# A nanobody against a Streptomycetaceae deaminase, mutant by mutant

Our starting design was a nanobody that sat across the strands of a Streptomycetaceae deaminase, touching it with all three CDR loops and some framework.

Here is the target: MPHTVSTLLVDRTVYTQSNVLGEGDPELHSAVQEFLDGLPPYQREPFAARCAETGLISDVLHRLDEQRGDGGEITLDEARPHFAESWISSIAVRPDDEQEHGKPVAPCRSCAALLAELGVEVVEVGQR

And the starting nanobody: EVQLVESGGGLVQAGGSLRLSCVASGIISDYDFMAWYRQPPGNERDWVATIVDERTKYADSVKGRFTVSRDNAKNTLYLQMNSLEPEDTATYYCWDQLNLIWGQGTLVTVSS

Numbering is sequential along each chain, not by an antibody scheme. CDR1 reached from the target's T7 to its G102, CDR2 gathered around target W87, and CDR3 lay over target V5, T7 and I91. The framework met target L9, R12 and V14.

All the structures and effects you'll see were computed, not measured. Each mutant was built on, and compared with, the best design so far, which I'll call the template.

## 1. F33Y and K57I

The binder's F33 rested against target T7 and V14, while its K57 touched target L9 and W87 and hydrogen-bonded to E85's backbone. Incorporating F33Y and K57I was predicted to reduce affinity sharply. No reliable pose emerged, and we can't separate the two mutations here.

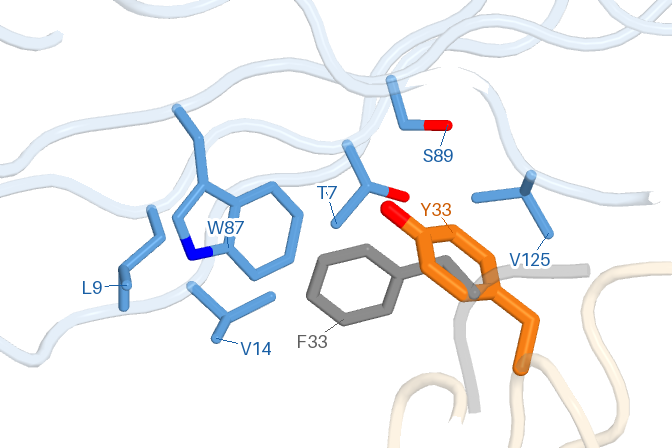
F33Y, with the old side chain gray, the new one orange, and target residues including T7 and V14 blue. In every panel, a dashed line is a polar contact in that particular model; only those that persist from model to model count as bonds in the text.

## 2. Y31V and D53L

Both binder residues touched target V125, and Y31 also met target P104. So here's the deal with this mutant: it was predicted to bind far worse. Its placement was too uncertain to read contacts from, and either mutation could have been responsible.

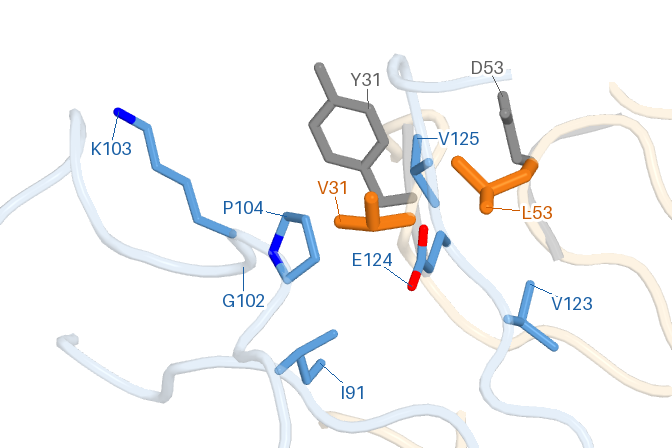
Y31V and D53L, laid onto the template's pose, near target P104 and V125.

## 3. K57S

Now take K57 alone, the lysine spanning target L9, W87 and E85. Where K57S was made, modelled affinity plunged. There was no dependable pose, but serine was probably too short to cover the tryptophan or reach that backbone.

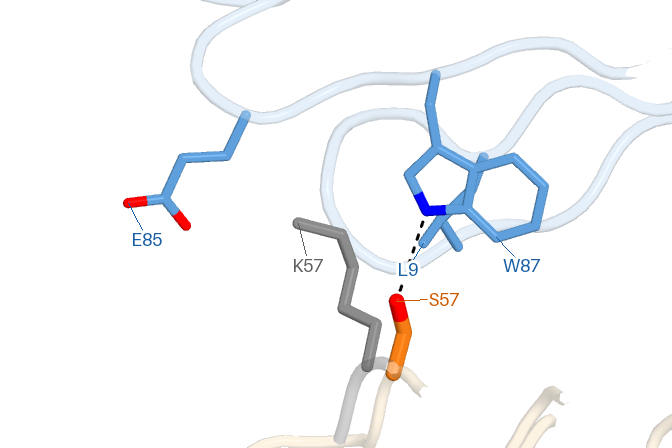
K57S beside target L9, E85 and W87.

## 4. Y31N

The binder's Y31 lay against target P104 and V125. Incorporating Y31N was predicted to cut affinity severely. The complex couldn't be placed with confidence; a small, polar amide presumably made a poor substitute for a ring on that hydrophobic patch.

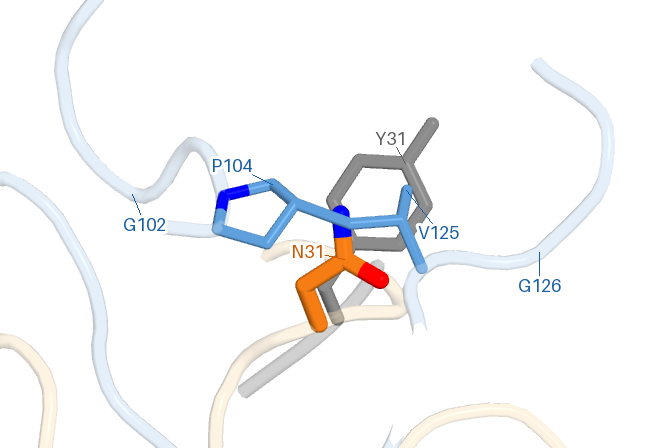
Y31N near target G102, P104 and V125.

## 5. T56Y

The binder's T56 only grazed target W87. Here's the deal with T56Y: it was expected to bind worse. Tyrosine made no more contact than threonine had, and binder V52 lost its hold on W87, so the larger residue may have disturbed the loop.

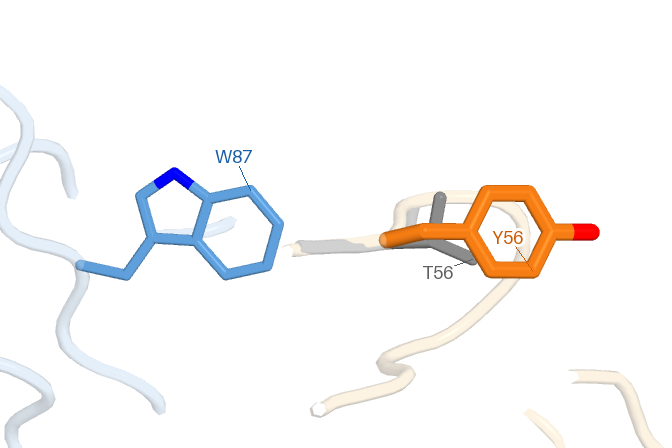
T56Y beside target W87.

## 6. F33W

We're still on the starting design, with its F33 against target T7 and V14. Where F33W was made, predicted affinity climbed, and this became the template.

Tryptophan kept target T7, left V14, and added L9, W87, I88 and S89. Its broader ring probably bridged the strands better, outweighing two lost contacts: binder Y37 with target V14, and binder W95 with target T7.

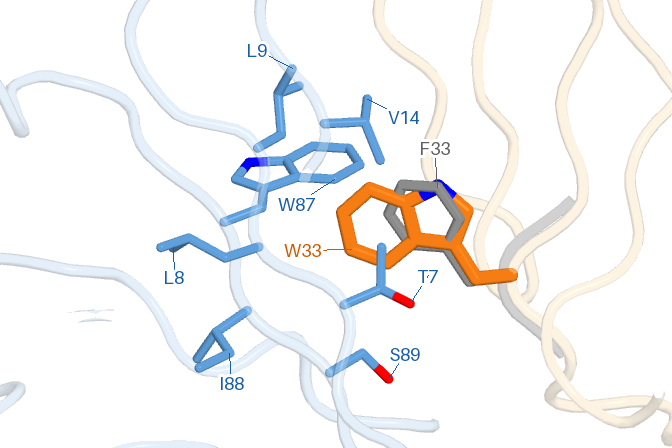
F33W among target T7, L9, V14, W87, I88 and S89.

## 7. L98H

In CDR3, L98 nestled against target I91, H101 and G102. Incorporating L98H reduced computed affinity.

The pose shifted. H98 hydrogen-bonded to target H101, G102 and R128, and new salt bridges formed elsewhere. But it left target I91, while binder S29 and Y31 let go of target G102 and P104, respectively. The added polar contacts apparently didn't repay those losses.

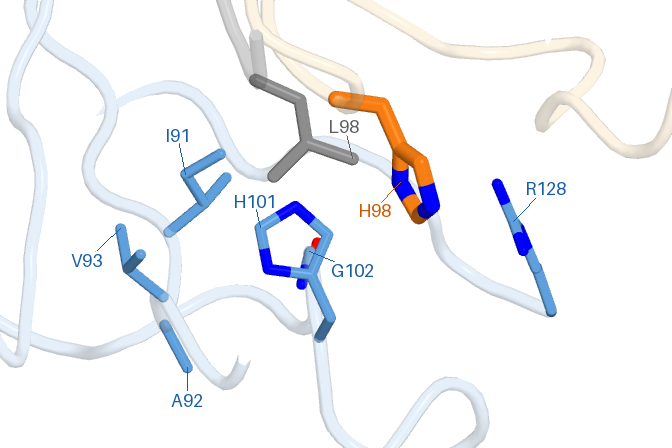
L98H near target I91, H101, G102 and R128.

## 8. D53F and L100M

The template's D53 touched target V125 and hydrogen-bonded to G126's backbone; its L100 touched target V5. The deal with this pair? It was predicted to bind better, and both mutations were carried forward.

F53 kept V125 without the hydrogen bond, and M100 reached target T16 as well as V5. Binder Y37 and W95 regained their lost contacts. Wider nonpolar coverage may explain the gain, though neither mutation can claim it alone.

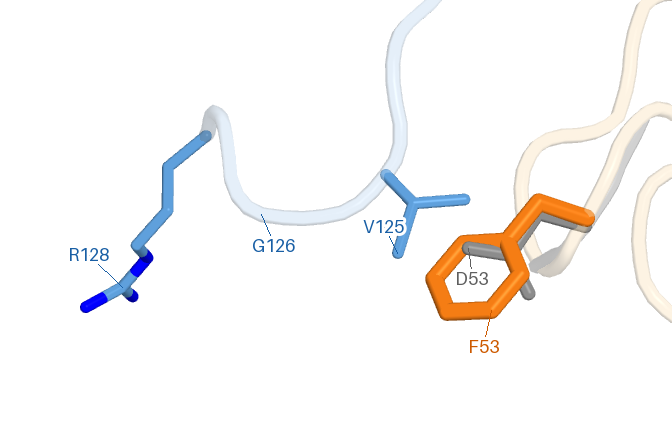
D53F near target V125, G126 and R128.

## 9. W33F

The binder's W33 spanned target T7, L9 and W87 through S89. Where phenylalanine was put back, modelled affinity fell steeply. The smaller ring held only T7, and a new contact between binder T50 and target W87 evidently didn't compensate. That supports the bridging idea.

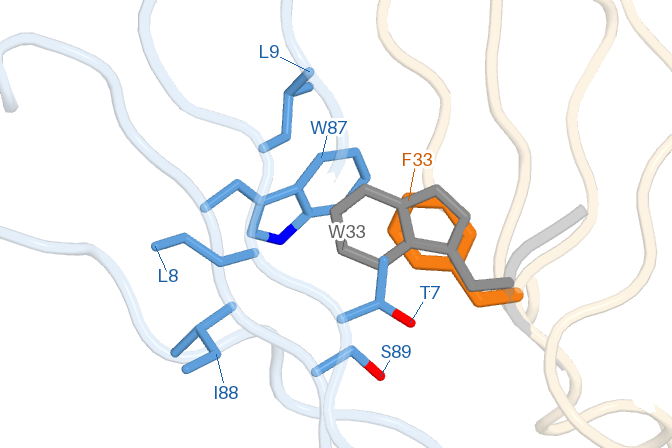
W33F facing target T7, L9, W87 and S89.

## 10. T56V

Back to binder T56, at the fringe of target W87. Incorporating T56V was predicted to lower affinity. Valine also just brushed W87, and binder D60 lost its salt bridge to target R12. The local contacts don't explain this, though both replacements tried removed threonine's hydroxyl from near the backbone.

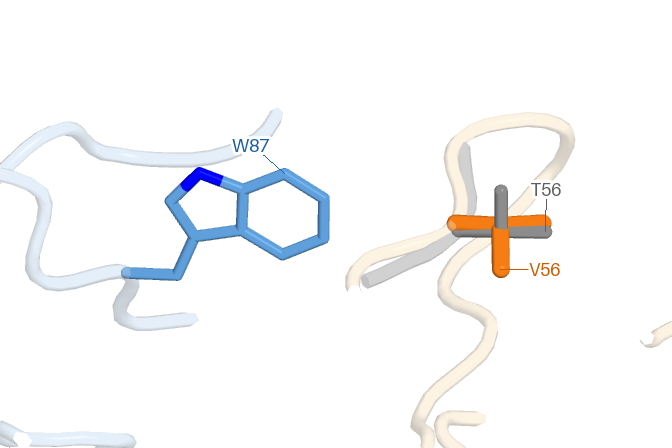
T56V next to target W87.

## 11. R55L

The binder's R55 lay against target W87 and formed a salt bridge with E121. So here's the deal with R55L: predicted binding was much weaker. No trustworthy pose was found. Leucine can't pair with glutamate and has less reach, which likely mattered.

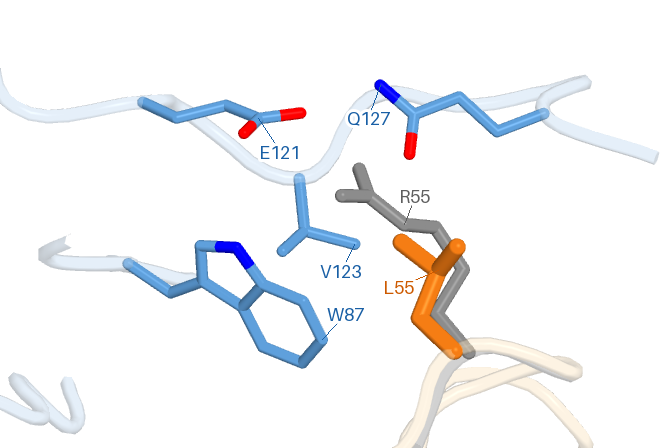
R55L near target W87, E121 and V123.

## 12. V52F

The binder's V52 was tucked against target W87 and V123. Where V52F was made, computed affinity dropped a long way. The binding arrangement was uncertain, so I can only suggest that the ring was too bulky for that space.

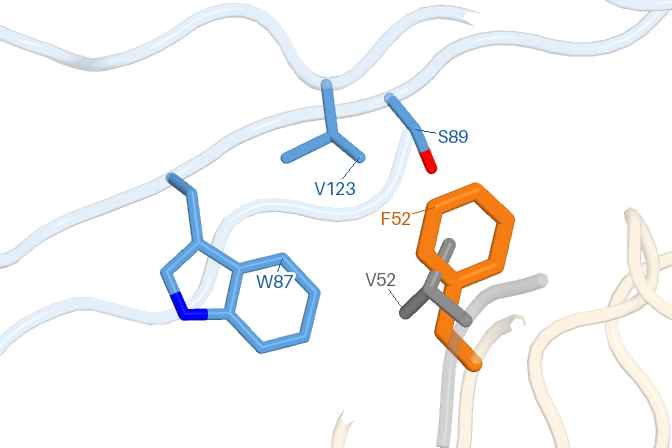
V52F beside target W87, S89 and V123.

## 13. W33L

Consider again the binder tryptophan linking the target's T7 and W87 strands. Incorporating W33L was expected to reduce affinity greatly. Leucine touched only T7, and binder S29 no longer rested against target G102. Hydrophobic character apparently wasn't enough without tryptophan's breadth.

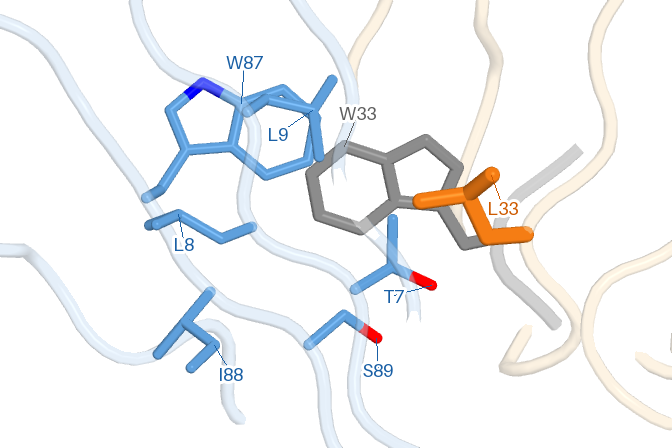
W33L facing target T7, L9, W87 and S89.

## 14. T50I

The template's T50 made only glancing contact with target W87. Here's the deal with T50I: it was predicted to bind better, and it became the template.

Isoleucine lightly brushed target L9, V14 and W87. Target R12 traded its salt bridge with binder D60 for one with D46, and its backbone gained a hydrogen bond with binder W47; binder Y37 left V14. The benefit may have come from that rearrangement, or from a better match to nonpolar surroundings.

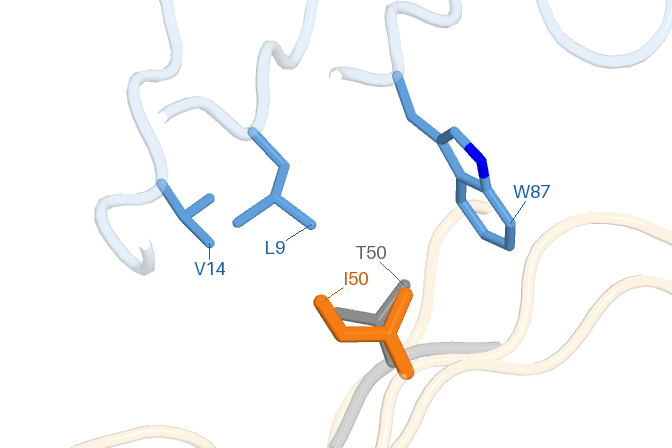
T50I near target L9, V14 and W87.

## 15. V52I and A59D

The binder's V52 sat against target W87 and V123, while its A59 scarcely reached target R12. Where V52I and A59D were made, predicted affinity tumbled.

Yet I52 kept both partners, D59 formed a salt bridge with R12, and binder I27 picked up target E98. Binder W33 did lose target I88, but these contacts don't explain so large a drop, and neither mutation was tested alone.

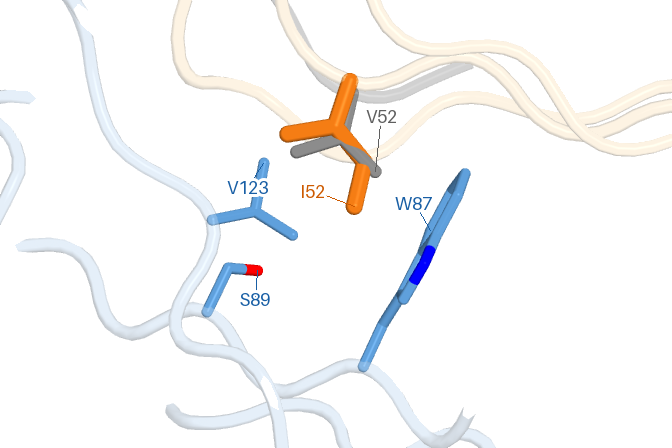
V52I beside target W87, S89 and V123.

## 16. I50V and A59L

The binder's I50 skimmed target L9, V14 and W87, and its A59 skimmed target R12. Incorporating I50V and A59L reduced modelled affinity.

V50 retained only a light touch on W87, while L59 settled against R12 and binder Q97 gained contact with target V5. Shortening position 50 may have cost more than those additions returned, but the leucine could also be responsible.

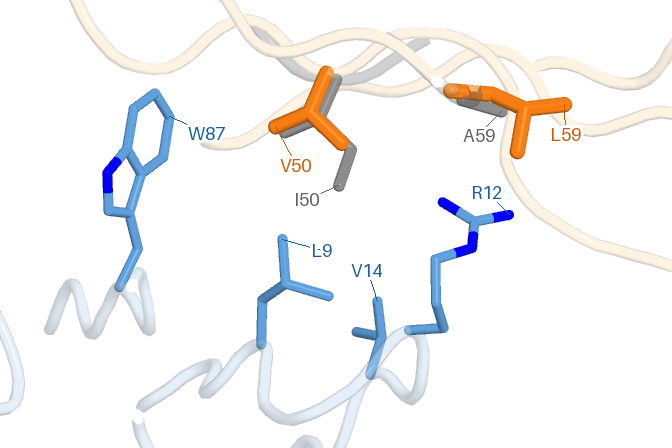
I50V and A59L near target L9, R12, V14 and W87.

## What this target wants

The best design was mutant 14, carrying F33W, T50I, D53F and L100M. It was predicted to bind far better than the start, with a confidently modelled interface.

Here is its sequence: EVQLVESGGGLVQAGGSLRLSCVASGIISDYDWMAWYRQPPGNERDWVAIIVFERTKYADSVKGRFTVSRDNAKNTLYLQMNSLEPEDTATYYCWDQLNMIWGQGTLVTVSS

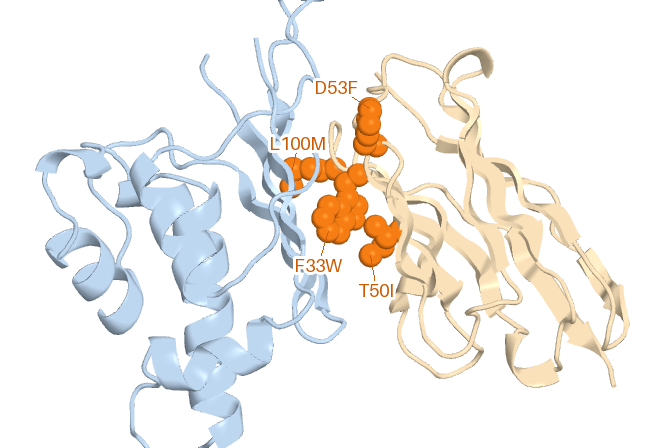
The final complex, with the target pale blue, the binder pale orange, and side chains that differ from the start as orange spheres.

So what should you take home? The predictions favored tryptophan at binder position 33, broad enough to bridge the target's strands. Around target W87, they favored a compact valine at 52 and long, positive side chains at 55 and 57, reaching target E121 and the E85 backbone. They also preferred isoleucine at 50 and, as a pair, phenylalanine at 53 and methionine at 100, although 50 and 53 weren't among the final design's main contacts.

Along the target's H101 to P104 loop, they favored keeping the binder's aromatic Y31 and nonpolar L98. Binder S29, D46, W47, W95 and Q97 also carried the final interface, but were never varied.

The predictions argued against shrinking binder positions 31, 33, 55 or 57, enlarging 52, or swapping T56 for tyrosine or valine. And be wary of judging by new polar contacts alone: mutants here gained salt bridges and still lost predicted affinity.